# Side-chain mutations in a minibinder against a PIN domain

## The starting design

The starting design was a 67-residue, three-helix minibinder modelled against a PIN domain-containing protein from Pseudomonadota. All structures and outcomes described here were predicted by computation, and none was measured in an assay.

Target sequence: MKFNPSHAVVDADVARASGGSDHPISKSSREVLLGIKNCNIEVVFCPILLSEWKKHKSLFATQWLSSMVAKKKFRVIPSNAITTHEIEKAGLSEVDKGVALKDAHVVDIALSTGNFIASNDKTARSVFSNIANVSPLLQDLIWIVPSEDSEKLIAVFSEGGYTPKSWLIRAA

Starting binder sequence: MTYREAGLTKEQVIDRAARYARRTGDRRLLDAFVDALIFADPEIKERVYDEGFEELRRRERELRARQ

The two are predicted to dock like this:
């Protein structure tokens, strides 16, 4: 499957981590943001996600966001109840349900736009991978973890190519 | 002097505020400019940028005077 998303949902933890240090997490988070910008991918928010970014975004992410607004590659849409409903149906423990509910709005807007999520939250990713086993709606999610996927990130964003299998939620 | 009189775009004002924030750790003006860009109606947005740019210039002068 060729990787050519038109939209991306970027979790606030990527915005927080994208600070100017040489730490691999910071560097990979900046690389994802730059890849989204350079590939003319539209970043999508809901009001809740924007509020989370406001609290946590690094100086780098702040400038990146303003450039996306200036490029007209920025959109705000409402979240909905679809992901919450799928979480409630999935038969999760109360702990896992709580983990998933915190990011339900991120998944909602990804499902509405092109199934592409960037987030460093490996715990949430694992829970949503389990939900995707029983929810056809979530099975096609692409969830990159910048801190772990940095080797392939440059090649795929810069050179084009196929979506690595490790990026698919059902392969987590 | 307004940012328009200085020949700057809003994006250039934001970049300048970001440089100030990197040097000083004070990002309040940067955050105000970006919040206004996203959320403010046009009249309030222009006021934030006009007043904020004048304050940014003042703070930049203060920074140069210390160094």
């Amino acid at each position: 499957m060729k990787f050519n998303p038109s939209h991306a949902v970027v979790d606030a933890d990527v915005a927080r981590a994208s600070g100017g240090s040489d730490h691999p997490i910071s560097k990979s988070s900046r690389e994802v943001l730059l890849g989204i910008k350079n590939c003319n991918i539209e970043v999508v928010f809901c009001p809740i996600l924007l509020s989370e970014w406001k609290k946590h975004k690094s100086l780098f992410a702040t400038q990146w966001l303003s450039s996306m607004v200036a490029k007209k590659k920025f959109r705000v849409i409402p979240s909905n109840a679809i992901t919450t409903h799928e979480i409630e149906k999935a038969g999760l423990s109360e702990v896992d349900k709580g983990v998933a509910l915190k990011d339900a709005h991120v998944v909602d807007i990804a499902l509405s736009t092109g199934n592409f999520i960037a987030s460093n939250d490996k715990t949430a990713r694992s829970v949503f991978s389990n939900i995707a086993n029983v929810s056809p709606l979530l099975q096609d999610l692409i969830w990159i973890v910048p801190s772990e996927d940095s080797e392939k990130l440059i090649a795929v964003f810069s050179e084009g190519g196929y979506t690595p299998k490790s990026w698919l939620i059902r392969a987590a | 002097m307004t940012y328009r009189e200085a020949g700057l775009t809003k994006e250039q004002v934001i970049d300048r505020a970001a440089r100030y924030a990197r040097r000083t750790g004070d990002r309040r003006l940067l955050d105000a400019f970006v919040d206004a860009l996203i959320f403010a109606d046009p009249e309030i947005k222009e006021r934030v940028y006009d007043e904020g740019f004048e304050e940014l210039r003042r703070r930049e002068r203060e920074l140069r005077a210390r160094q």

The binder's first two helices lay against a mostly helical surface of the target. On helix 1, I14, A18 and A21 rested on target S66, Q63 and L59, respectively, while D15 and R22 hydrogen-bonded to Q63. The binder's loop residue R27 lay against target L59 and hydrogen-bonded to T62 and the backbone of K57, close to that lysine's like charge.

On helix 2, L30 and V34 met target T62, and D35 formed a salt bridge with K54. Binder L37, I38 and F39 covered a largely nonpolar patch of target L50, L65, S66, V69 and F74. Each candidate was made from the running best, initially this design.

## I38->T

With I38->T, the binder likely ranked below the running best, and the mutation was dropped. Isoleucine had packed against target L65 and F74, whereas the smaller, more polar threonine reached only F74. Binder D31 gained a salt bridge to target K57, but A21 left L59. Thinner nonpolar packing may have been the cost in this background.

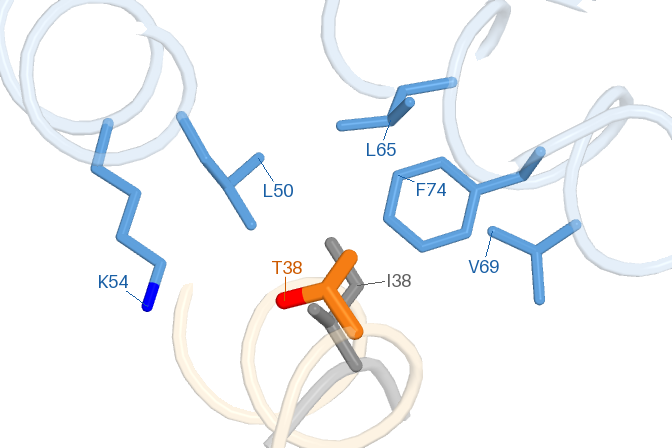
I38->T near target L50, K54, L65, V69 and F74, with the old side chain gray, the new one orange and target residues blue. Throughout, dashed lines are the polar contacts of just the one model drawn; the text goes by what most predictions agree on, which may be fewer bonds.

## A18->G and D35->N

In terms of predicted binding, A18->G with D35->N was a step backward. Glycine lost alanine's contact with target Q63, and neutral asparagine gave up the salt bridge to K54, merely grazing K57. The binder also adopted a different pose. Either mutation could have been responsible, and neither was kept.

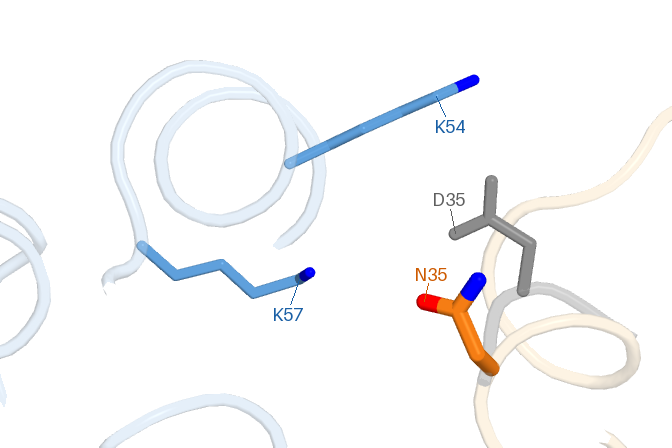
D35->N with target K54 and K57.

## E46->K

The E46->K variant gained predicted affinity and became the running best. Position 46, on binder helix 3, made no lasting contact with the target as either glutamate or lysine. The contacts therefore did not explain the gain, although reversing a charge could have acted indirectly.

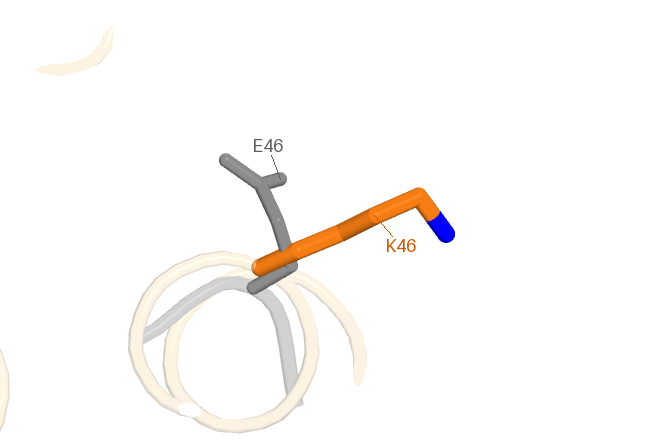
E46->K, with no target residue close enough to be drawn.

## A21->L

When A21->L was made, predicted binding fell sharply, and the mutation was discarded. Alanine had fitted against target L59, but with leucine the complex could not be modelled reliably. The larger side chain may have lacked room.

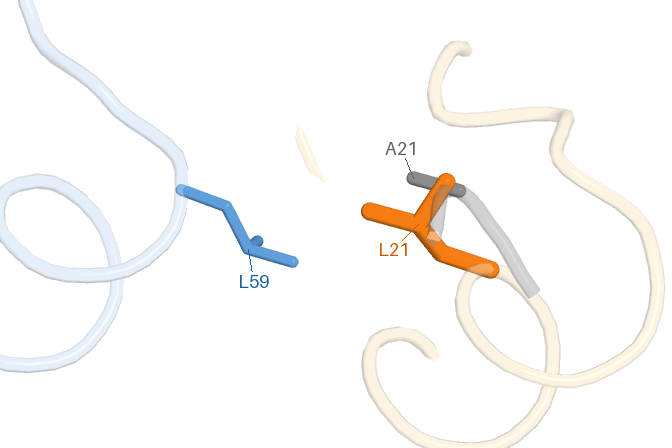
A21->L beside target L59.

## R27->T and V34->T

The next pair, R27->T and V34->T, severely hurt predicted binding and was set aside. No dependable pose emerged. Threonine was probably too short to reproduce arginine's reach to target K57, L59 and T62, and at position 34 it put a hydroxyl where valine had packed on T62. The two effects could not be separated.

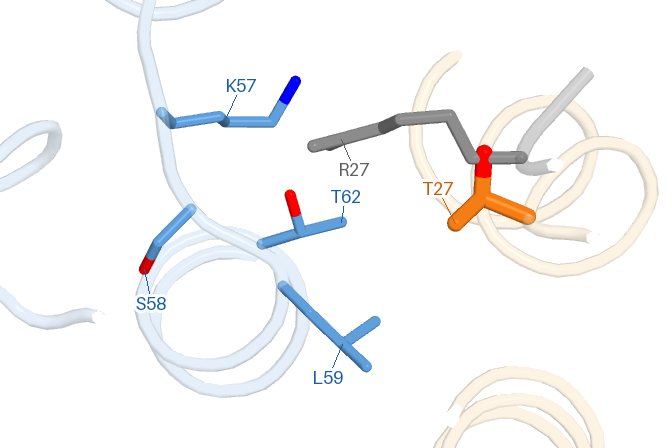
R27->T with target K57, S58, L59 and T62.

## D35->Q

Carrying D35->Q, the binder was probably much weaker than the running best, which was retained. Glutamine still hydrogen-bonded to target K54 but lost aspartate's packing and salt bridge. Together with the earlier asparagine candidate, this suggested that a neutral amide was a poor substitute for a negative charge opposite this lysine.

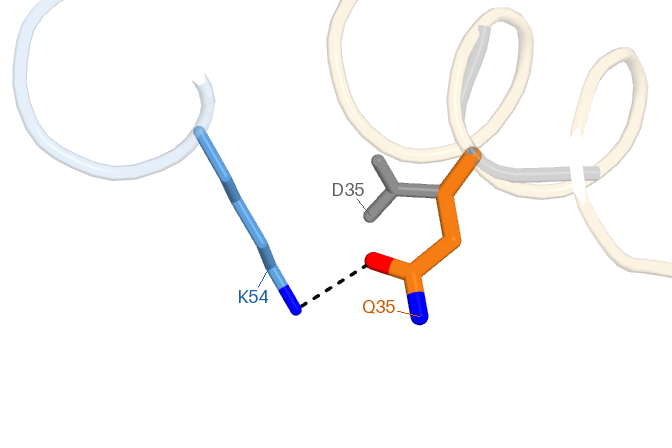
D35->Q facing target K54.

## I14->V and K45->R

With I14->V and K45->R, the binder likely ranked above the running best, and both mutations were carried forward. Valine, one carbon smaller, only brushed target S66, where isoleucine had packed. Position 45 on helix 3 had no stable target contact before or after. These contacts offered no clear explanation, and neither mutation could be credited alone.

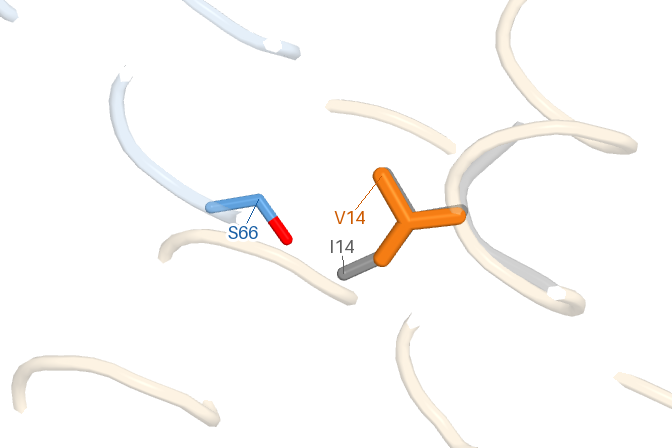
I14->V beside target S66.

## I38->T in the updated binder

In terms of predicted binding, I38->T was this time neither a gain nor a loss, and it was not adopted. Threonine kept isoleucine's contacts with target L65 and F74 and also reached L50. Binder D35 gained packing against target K54, while L37 lost V69. Retaining L65 may explain why threonine was tolerated better here than in the starting design.

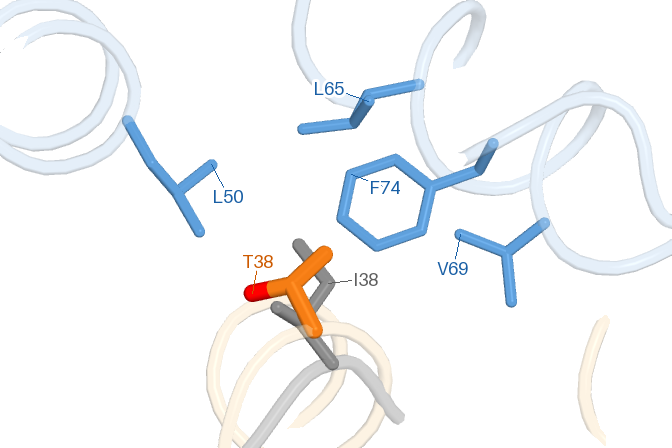
I38->T among target L50, L65, V69 and F74.

## L30->F and I38->L

The variant with L30->F and I38->L lost much of its predicted affinity and was abandoned. Phenylalanine spread from target T62 onto L59 and Q63, while L38 preserved the contacts with L65 and F74. Binder E11 reached target A70, but A21 lost L59 and R27 lost its hydrogen bond to T62. The ring may have crowded its neighbours, though the altered branching at position 38 could also have contributed.

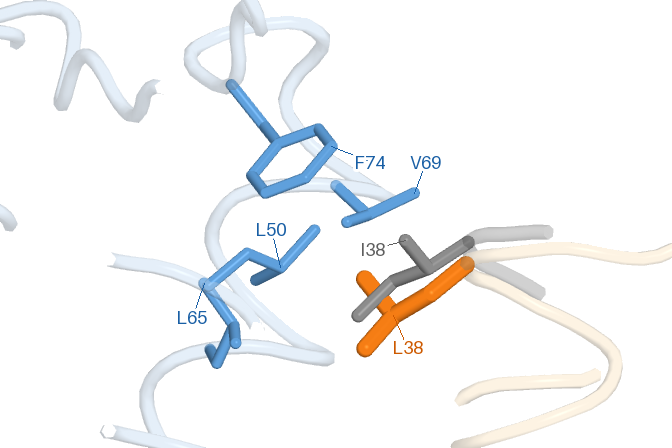
I38->L among target L50, L65, V69 and F74.

## R22->F

When R22->F was introduced, predicted binding dropped steeply, so arginine stayed. Phenylalanine packed against target L59, and binder D35 gained packing on K54, but the ring could not replace arginine's hydrogen bond to Q63. That polar interaction appeared to matter more than added nonpolar surface.

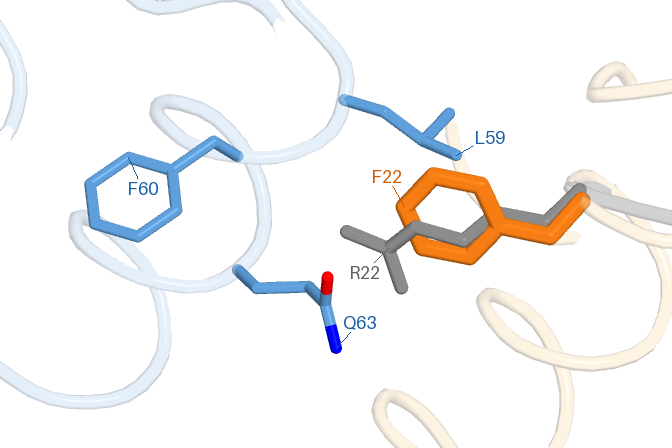
R22->F with target L59, F60 and Q63.

## R22->L

Another mutation at that position, R22->L, greatly harmed predicted binding and was not kept. Leucine likewise exchanged the hydrogen bond to target Q63 for contact with L59. Binder E11 gained a hydrogen bond to target S67, while A21 lost L59. Since aromatic and aliphatic replacements fared alike, losing arginine's polar, charged tip was the likely common cause.

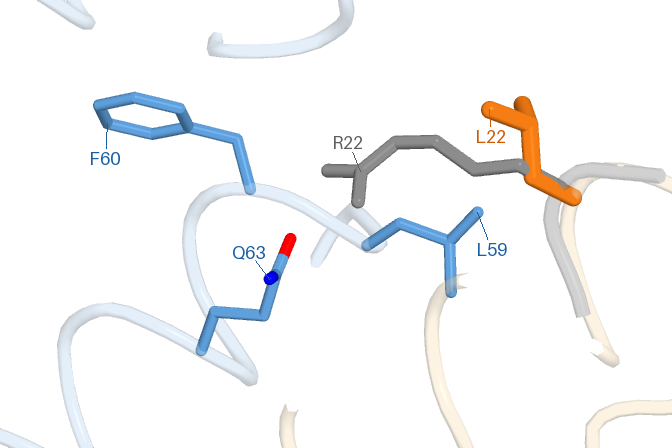
R22->L with target L59, F60 and Q63.

## A21->I

Carrying A21->I, the binder was probably far weaker than the running best, and alanine was retained. Isoleucine still touched target L59, but binder R27 no longer did. As with leucine, extra bulk seemed to disturb a close fit.

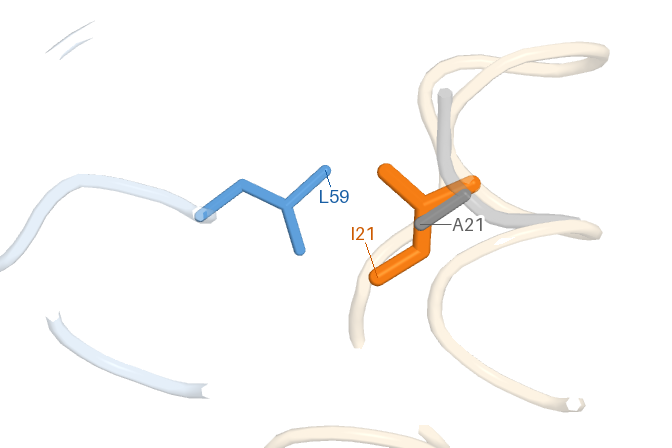
A21->I beside target L59.

## L30->R

With L30->R, the binder likely ranked far below the running best, and the candidate was discarded. Leucine had packed on target T62, whereas arginine lay against S66 and S67 in a different pose. A long, charged side chain was presumably hard to accommodate in the original arrangement.

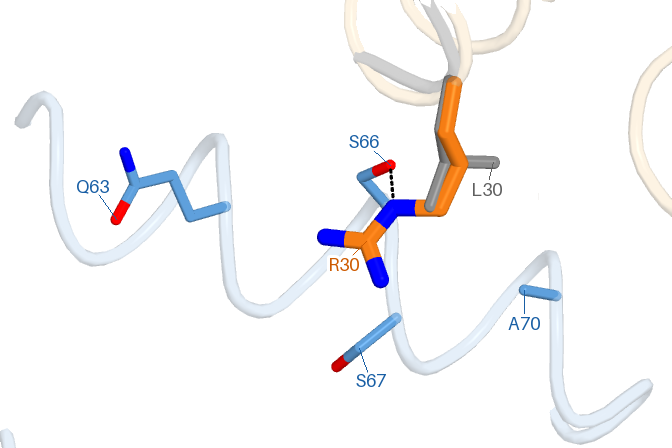
L30->R near target Q63, S66, S67 and A70, with the old binder laid onto the new pose.

## D15->S and I38->M

In terms of predicted binding, D15->S with I38->M was a step backward, and neither was carried on. Serine lost aspartate's hydrogen bond to target Q63 and scarcely reached it. Methionine kept target L65 and F74 and added V69, while binder V34 gained S66. The broader packing may not have compensated for the lost bond, although methionine's flexibility could itself have been costly.

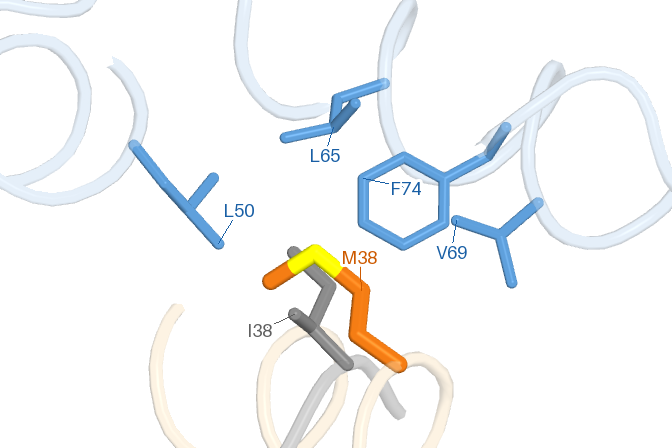
I38->M among target L50, L65, V69 and F74.

## K10->R and V34->S

The variant with K10->R and V34->S gained predicted affinity and became the running best. Neither residue at position 10 engaged the target consistently. Serine only skimmed target K57 and T62, where valine had packed on T62. Elsewhere, binder E11 gained a hydrogen bond to target S67 and packing on A70, and D35 packed against K54. The smaller residue may have let the helices settle differently, but neither mutation was tested alone.

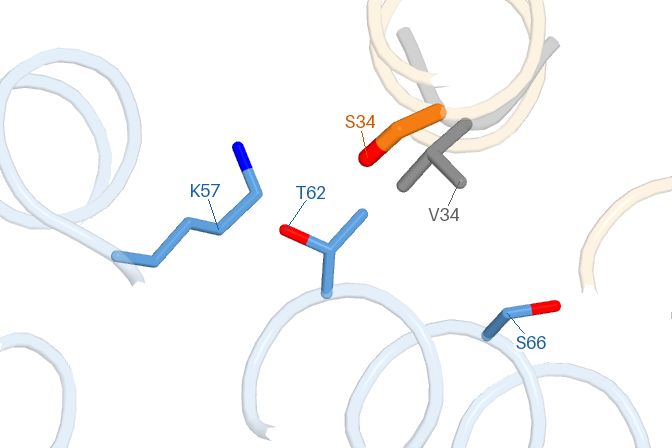
V34->S with target K57, T62 and S66.

## E11->W and L37->Y

When E11->W and L37->Y were made together, predicted binding fell heavily, and both were dropped. Tryptophan kept target A70 but lost glutamate's hydrogen bond and packing with S67, while tyrosine kept V69 but lost S66. Binder D35 also lost its salt bridge to target K54, and I38 left L50. One or both rings may have displaced helix 2.

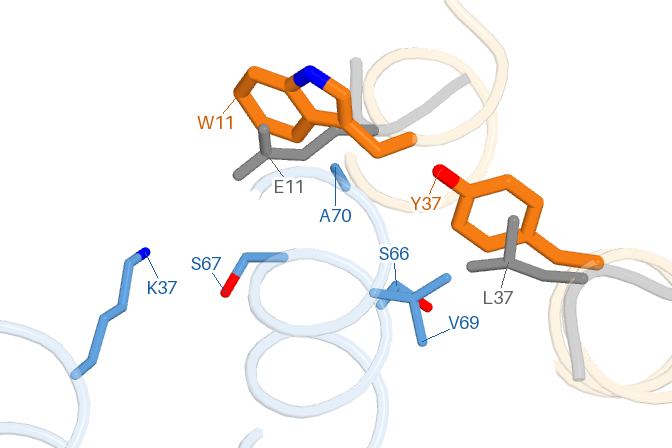
E11->W and L37->Y with target K37, S66, S67, V69 and A70.

## The final design

The best design overall carried K10->R, I14->V, V34->S, K45->R and E46->K. It was predicted to bind far better than the start, and its interface was modelled with confidence.

Final binder sequence: MTYREAGLTREQVVDRAARYARRTGDRRLLDAFSDALIFADPEIRKRVYDEGFEELRRRERELRARQ

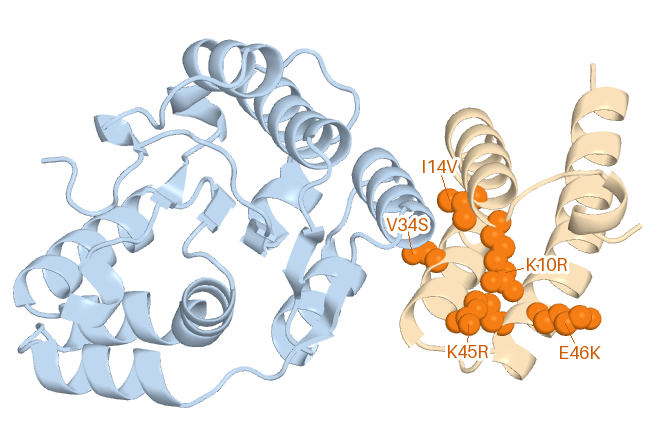
The final complex, with the target pale blue, the binder pale orange and side chains differing from the start as orange spheres.

## What the target wants from a binder

The predictions favored specific polar partners: aspartate at binder position 35 for target K54, and arginine at 22 for Q63. With less certainty, because they were changed only in pairs, they favored D15 for target Q63, E11 for S67, and R27 for T62 and the K57 backbone.

Between these anchors, they favored modest nonpolar side chains: alanine at 21 against target L59, leucine at 30 against L59 and T62, and probably A18 and V14 near Q63 and S66. Binder L37, I38 and the unvaried F39 covered the patch around target L50, L65 and V69, with threonine tolerated at 38 in only one background. Serine was acceptable at 34, and the retained basic residues at 10, 45 and 46 made no lasting target contact.

The changes to avoid were added bulk at 21, arginine at 30, a neutral amide at 35 and nonpolar replacements at 22. Every candidate that introduced an aromatic ring was also predicted to bind far worse, so extra packing was generally no substitute for preserving the polar anchors.